User: The target, a bacterial single-stranded DNA-binding protein, ends in a phenylalanine at the tip of an acidic tail. How does this helical minibinder engage it?

Target: MNVNKAIVMGNLTRDPETRTLPSGQTVTSFSLATNRFWTDKESGEKKKQAEYHNIIAWGRLGEISQQFLKKGSLVYVEGRLQTKNWQDPQGNKKTRTEIVTEMLQLGPRPGGTRMEQSEKEKPNEENPVSNEINVEEIPF

Starting binder: GGGGEEEAEILRLAEIIRERISALFKRLMRRARRGEISEEEKQRRANRLFRLYEEMEEAVEEDDVEKLRRILRILEELEAQ

Structure prediction before any mutation:
């Protein structure tokens, strides 16, 4: 069985970081926070736990990430898990698990759509003009 | 219902909603890669899915089963398009 899929949606904890490798390829990395909620059966209280995910984006996905994401941005990511192993200069073994992005979808811009989309659907009040695009009947 | 059964239903609905939103994102991305929709249209539809996801998380936090059912029906309508 060969399935390797990770799906996370959350907010960036800091601005993305982009590097150009000696090969000329670029790679962008960022961290996402996701929250999990559940009810503790014994106490009846709602619990919240944040989980942090290392995201890697190559090529065009990396360029999009660098250009459009910043600390706090909402993003949807699908990808595959990849674990890197290396030694630091002192010889200590290091490991890091990352999600290598295969699909990236930017979230809405701040303040643009939440209330005004649901009230007047004004192209988000003040949403960028692109949010005023008239609907064509393109099915999902 | 009381506590445990309603709570389990909320979490079950939320999981279904997450899976359906993921499937719609995958379908949307496939269509965009084939050139069947513009980048602006892709972003607009993705924003709608993001809003539904945020509403689902709010409904879970508020224990609002009816809102979860409403979100699920909206997703079913989107899937039928």
């Amino acid at each position: 069985m060969n399935v390797n899929k990770a799906i996370v949606m959350g907010n960036l904890t800091r601005d993305p970081e982009t590097r150009t490798l000696p090969s000329g390829q670029t790679v962008t990395s960022f961290s996402l926070a996701t929250n999990r909620f559940w009810t503790d059966k014994e106490s009846g209280e709602k619990k919240k736990q944040a989980e942090y995910h290392n995201i890697i984006a190559w090529g065009r996905l990396g360029e999009i990430s660098q250009q459009f994401l910043k600390k706090g941005s909402l993003v949807y990511v699908e990808g595959r898990l990849q674990t890197k192993n290396w030694q630091d200069p002192q010889g200590n073994k290091k490991t890091r698990t990352e999600i290598v992005t295969e699909m990236l979808q930017l979230g809405p811009r701040p303040g643009g759509t939440r209330m005004e989309q649901s009230e007047k659907e004004k192209p988000n009040e003040e949403n960028p003009v692109s949010n005023e695009i008239n609907v064509e009947e393109i099915p999902f | 219902g009381g506590g445990g059964e309603e709570e389990a239903e909320i979490l079950r609905l939320a999981e279904i909603i997450r899976e359906r939103i993921s499937a719609l994102f995958k379908r949307l991305m496939r269509r965009a890669r084939r050139g069947e929709i513009s980048e602006e249209e892709k972003q607009r539809r993705a924003n709608r899915l993001f809003r539904l996801y945020e509403e689902m998380e709010e409904a879970v936090e508020e224990d609002d089963v009816e809102k979860l059912r409403r979100i699920l029906r909206i997703l079913e309508e989107l899937e039928a398009q």

Reply: That residue, F140, touches binder R45, L49 and L78, while binder F25, M29 and F50 lie against the target's strands. Every structure and outcome here is a computed prediction, not a laboratory measurement.

User: Each step changes the best binder so far, the reference. What about L to N at position 78?

Reply: In helix 3, L78 rests on target F140. Predicted binding holds level, and the reference stays. Asparagine finds no lasting partner, suggesting this contact matters little in the starting design.

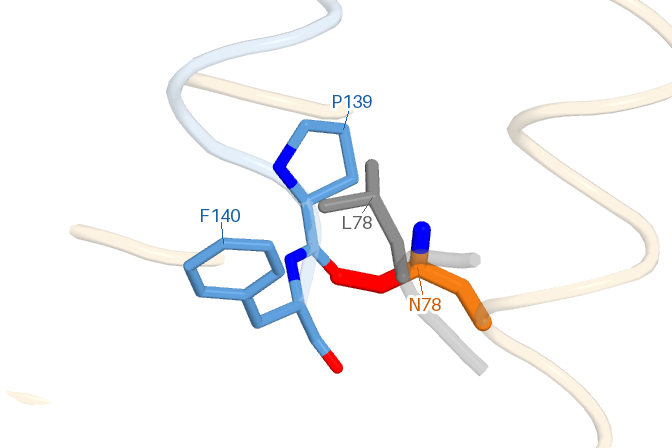
L to N at position 78 near target P139 and F140, with the old side chain gray, the new one orange and target residues blue. Only one of the repeated predictions is pictured each time, with dashes for its possible hydrogen bonds; the text counts only contacts that most of the models share.

User: And A to E at position 46?

Reply: A46, in helix 2, sits against target Q105. The variant underperforms in silico and cannot be placed reliably. A larger, charged side chain may not fit there.

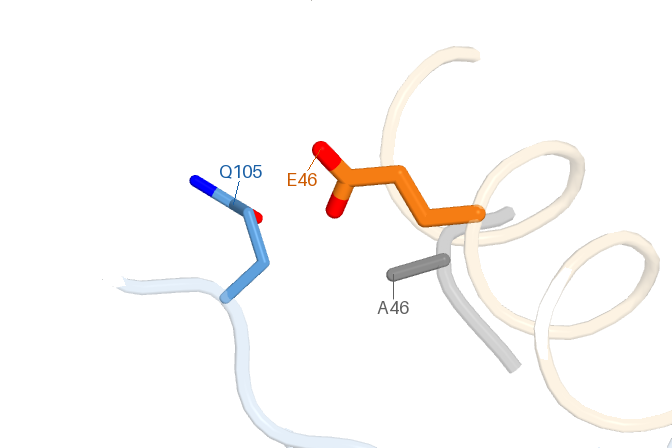
A to E at position 46, beside target Q105.

User: What does F to N at position 50 do?

Reply: From helix 2, F50 reaches target M9, L74 to Y76 and Q105 to P108. The modelled interaction gets weaker. The binder's placement becomes uncertain, plausibly because small, polar asparagine cannot cover this largely hydrophobic patch.

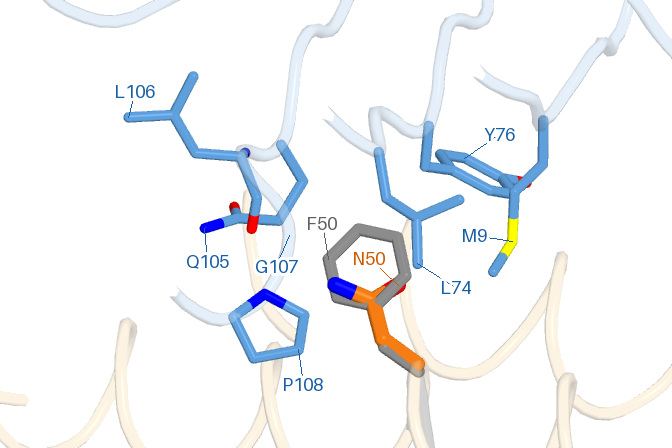
F to N at position 50, overlaid on the earlier pose, with target M9, L74, Y76 and P108.

User: Suppose Q to M at position 43 comes with E to K at position 54?

Reply: Both lie in helix 2: Q43 hydrogen-bonds to target Q105 and the L106 backbone, and E54 touches target L74. The prediction is about even, so neither is kept. With no dependable pose, contacts cannot explain why.

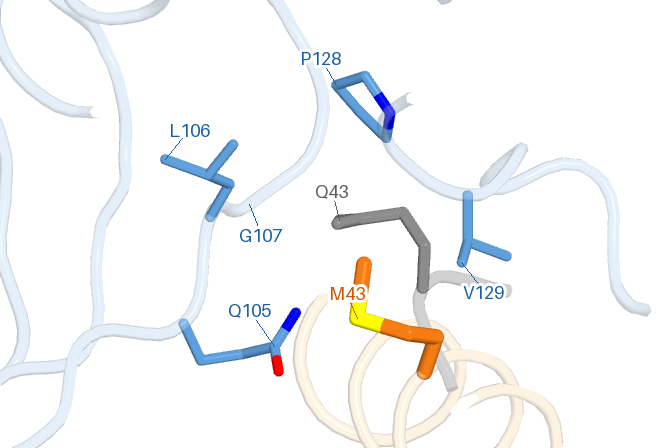
Q to M at position 43, near target Q105, L106 and G107.

User: How about M to F at position 29 with R to V at position 48?

Reply: M29 in helix 1 meets target M103 and Q105, while R48 in helix 2 has no regular partner. The pair is predicted to boost binding greatly and becomes the reference. F29 adds target Y76, and V48 grazes target I138. The binder shifts, bringing its V60 against target K46 and its E61 into a salt bridge with target K48. Aromatic packing may help, though neither change is tested alone.

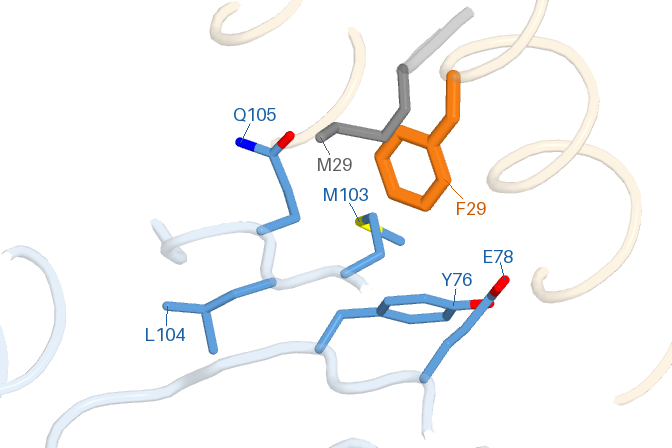
M to F at position 29, with target Y76, M103 and Q105.

User: What follows from E to I at position 61 and Q to R at position 81?

Reply: E61, in helix 2, touches target F37 besides pairing with target K48, and the terminal Q81 lies on target F140, hydrogen-bonding to its backbone. The modelled interaction gets much weaker. In a shifted pose, I61 keeps F37 and makes a backbone hydrogen bond to target K46, but R81 only brushes F140, and binder L11 and V60 lose contacts. The missing salt bridge and looser tail could both contribute.

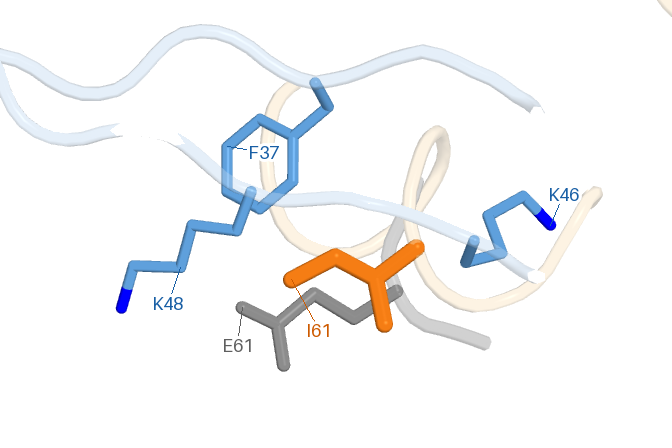
E to I at position 61, with target F37, K46 and K48.

User: And F to L at position 25 with L to S at position 78?

Reply: F25, in helix 1, contacts target M9 and Y76; L78 now lies against target I138. This step underperforms badly in silico. L25 keeps both partners, S78 has no stable one, and binder F50 loses target V75, although binder K26 gains target I7. Reduced hydrophobic bulk at either position may be responsible.

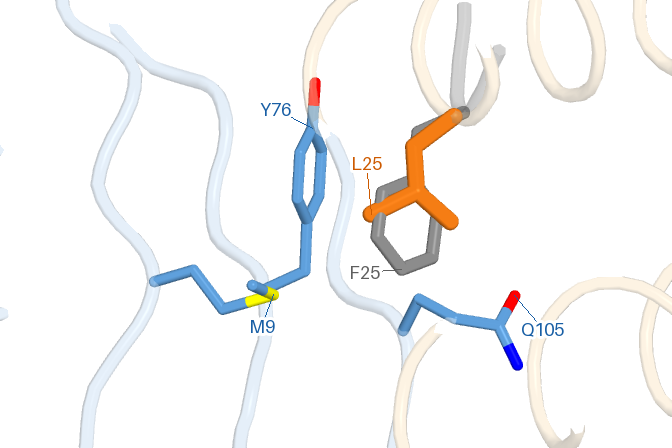
F to L at position 25, near target M9, Y76 and Q105.

User: What about F to Y at position 50?

Reply: F50 still occupies the patch around target M9, Y76 and P108. Tyrosine is predicted to diminish binding sharply, and no reliable pose emerges. Perhaps its hydroxyl lacks room or is costly to bury.

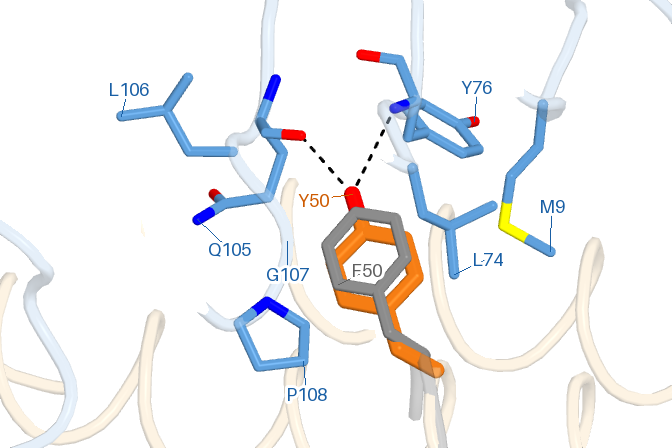
F to Y at position 50, among target M9, L74, Y76 and P108.

User: How does A to L at position 14 fare?

Reply: A14, in helix 1, makes no consistent target contact. Leucine outperforms it in silico and joins the reference. It reaches target F37, probably because the longer hydrophobic chain spans a gap. Binder R27 and R31 also pick up target F140.

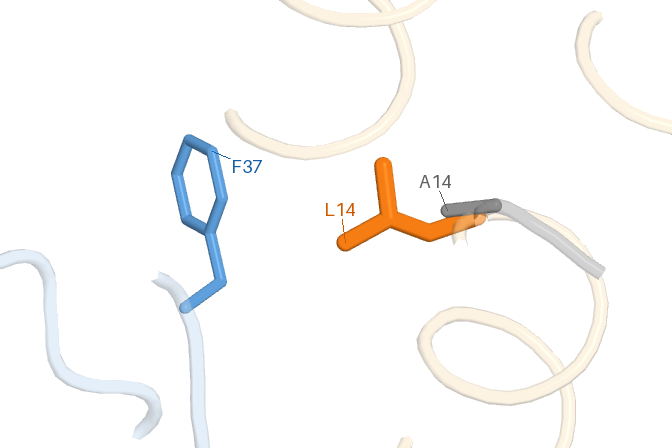
A to L at position 14, beside target F37.

User: And L to K at position 11 with D to E at position 63?

Reply: L11 in helix 1 leans on target F37 and W38, and D63, in a loop, forms a salt bridge with target K46. The modelled interaction becomes far weaker. E63 preserves the bridge, whereas K11 lets go of both rings and binder E61 also loses F37. Lost hydrophobic packing seems the likelier cause, but the changes are not separated.

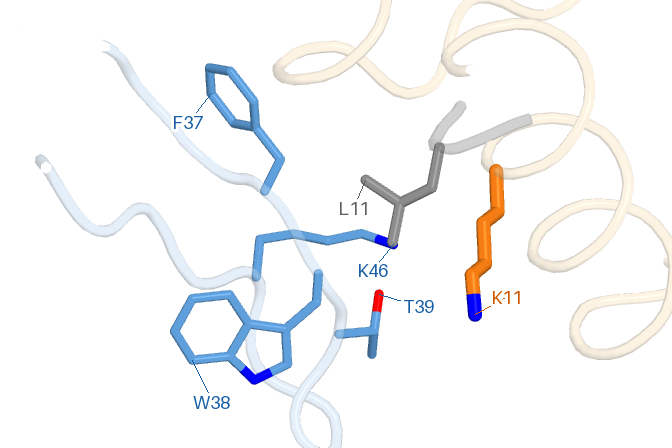
L to K at position 11, near target F37 and W38.

User: What happens with E to P at position 57?

Reply: E57 hydrogen-bonds to target N35 from helix 2. The change is predicted to diminish binding greatly. That bond disappears, and binder I74 and Q81 lose links to the target's tail, despite new contacts on the strands. Proline, lacking a backbone amide hydrogen, probably disturbs the helix too.

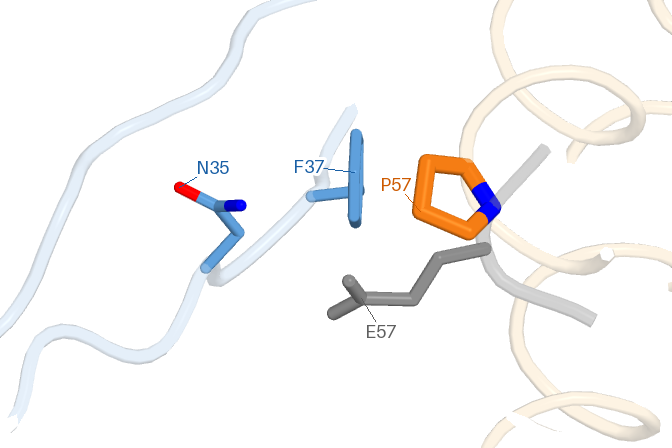
E to P at position 57, with target N35 and F37.

User: And E to A at position 61?

Reply: E61 still engages target F37 and K48. Alanine underperforms in silico, merely skimming target K46, though binder L24 gains target F140. Both alanine and isoleucine give up the salt bridge, which suggests the charge is useful.

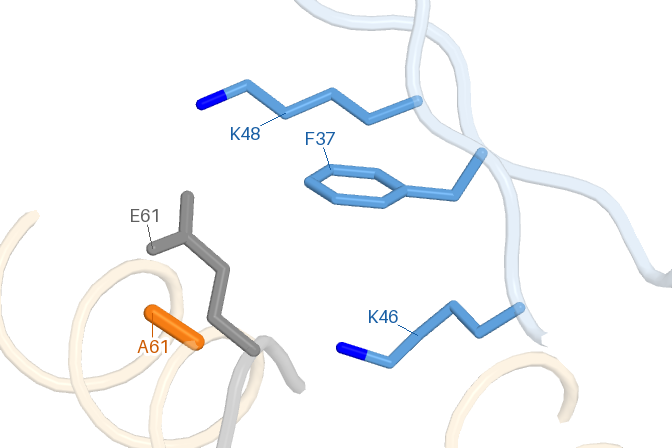
E to A at position 61, near target F37, K46 and K48.

User: What does S to V at position 22 do?

Reply: S22, in helix 1, lightly touches target Y76. The modelled interaction gets stronger, making this the reference. Valine only brushes target I7 and Y76, and binder K42 loses a hydrogen bond to target Q105, so contacts explain little. A nonpolar group may simply suit those neighbours.

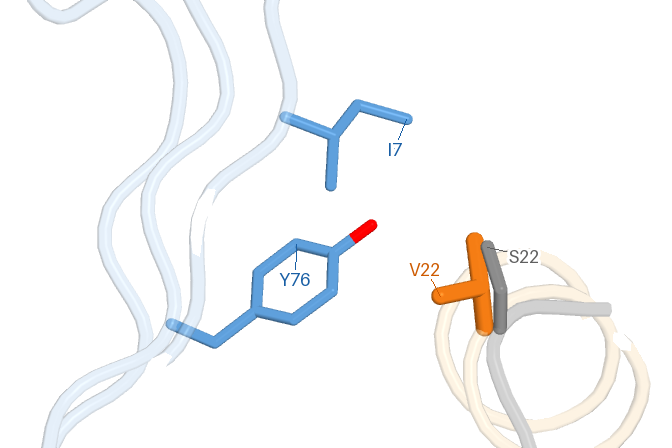
S to V at position 22, with target I7 and Y76.

User: How about E to S at position 77?

Reply: E77, in helix 3, rests against target V135. Predicted binding is essentially unchanged, and glutamate stays. Serine drops the contact, which appears dispensable.

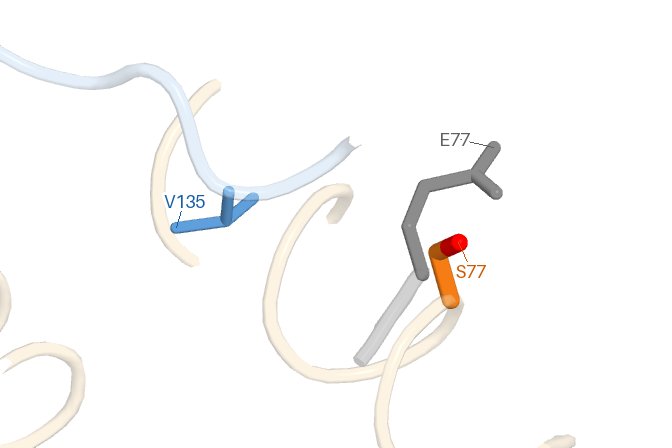
E to S at position 77, beside target V135.

User: And F to W at position 50?

Reply: F50 spans its usual patch, including target Q105. Tryptophan is predicted to diminish binding. It retains most partners and hydrogen-bonds to the target's L106 backbone, but leaves Q105. Other contacts come and go, with binder N47 losing target P108 and binder E57 its bond to target N35. The bigger ring may unsettle the fit.

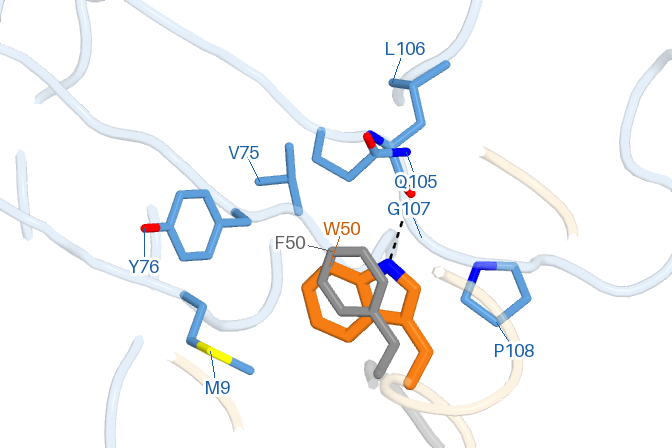
F to W at position 50, among target M9, Y76, L106 and P108.

User: What about R to L at position 27 with R to F at position 33?

Reply: These helix 1 arginines graze target F140 and M103, respectively. The variant roughly ties in silico and is not kept. Binder E61 settles against target K48, but neither new side chain holds a contact, so the added hydrophobicity probably goes unused.

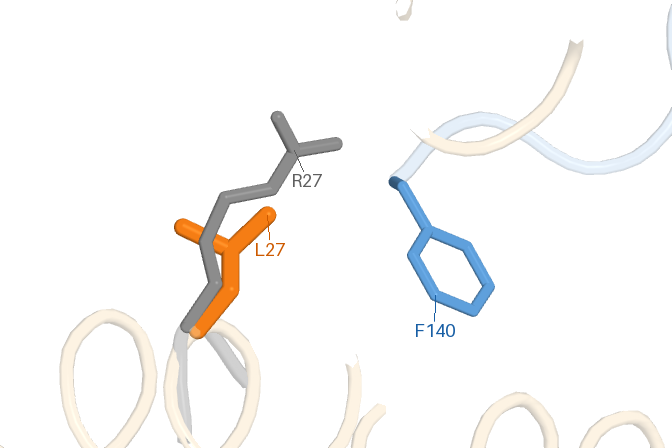
R to L at position 27, near target F140.

User: And K to M at position 67?

Reply: K67, in helix 3, has no persistent target partner. The modelled interaction stays comparable, so the reference stands. Methionine reaches target P128 and binder R45 meets target P139, loop contacts that apparently add little.

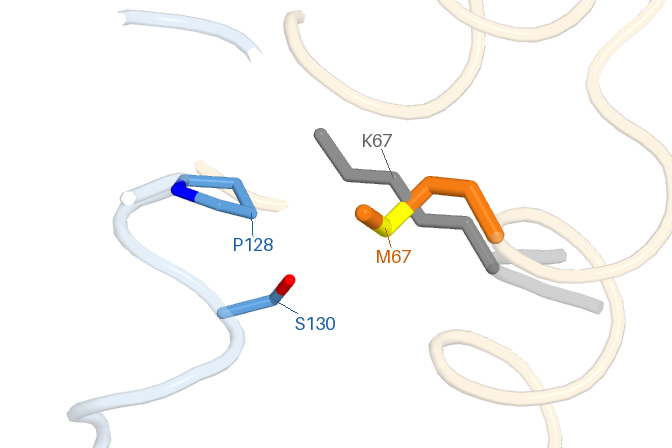
K to M at position 67, with target P128 and S130.

User: What does F to Y at position 29 do?

Reply: F29 lies across target Y76, M103 and Q105. The modelled interaction gets weaker. Tyrosine retains only M103, possibly because accommodating the hydroxyl moves the ring.

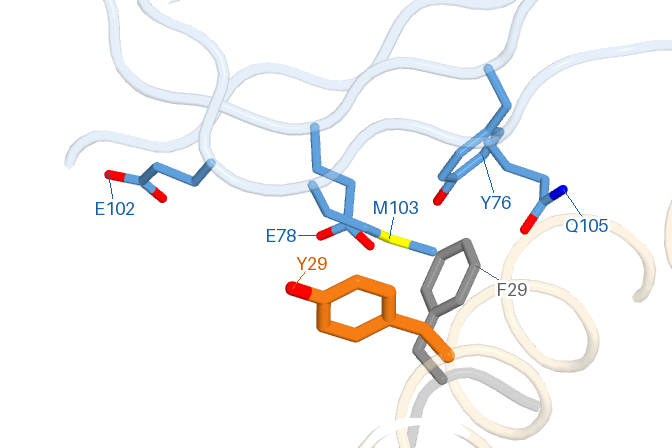
F to Y at position 29, near target Y76, M103 and Q105.

User: Which design comes out best overall?

Reply: The reference carrying A to L at position 14, S to V at position 22, M to F at position 29 and R to V at position 48. It far outperforms the start in silico, with a confidently predicted interface.

Final binder: GGGGEEEAEILRLLEIIRERIVALFKRLFRRARRGEISEEEKQRRANVLFRLYEEMEEAVEEDDVEKLRRILRILEELEAQ

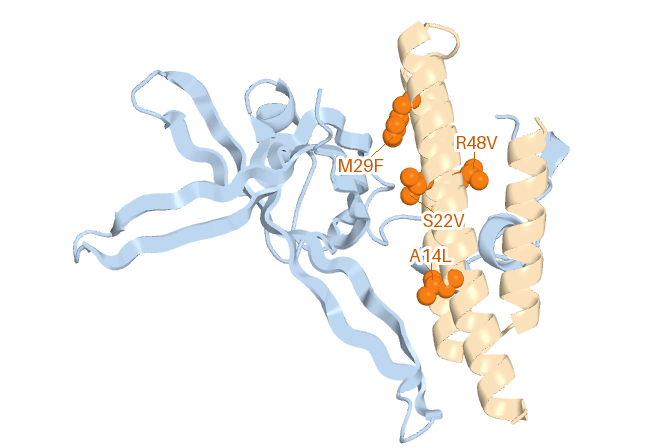
The final complex, with the target pale blue, the binder pale orange and side chains that differ from the start as orange spheres.

User: So what does this target want from a binder?

Reply: The predictions favor hydrophobic cover for its strands: phenylalanine at binder position 50 on the patch around target M9, Y76 and P108, another at 29 against target Y76 and M103, and valine at 22. Binder F25 seems worth keeping, though it is only tested in a pair. They also favor leucine at 14, and probably at 11, against target F37.

Around these, the predictions prefer glutamate at 61 for target K48 and at 57 for target N35, and alanine over glutamate at 46. Binder V48 and helix 3 line the target's tail, where single contacts seem more forgiving. They argue against proline at 57, tyrosine at 29, and a smaller polar, hydroxylated or bulkier replacement at 50.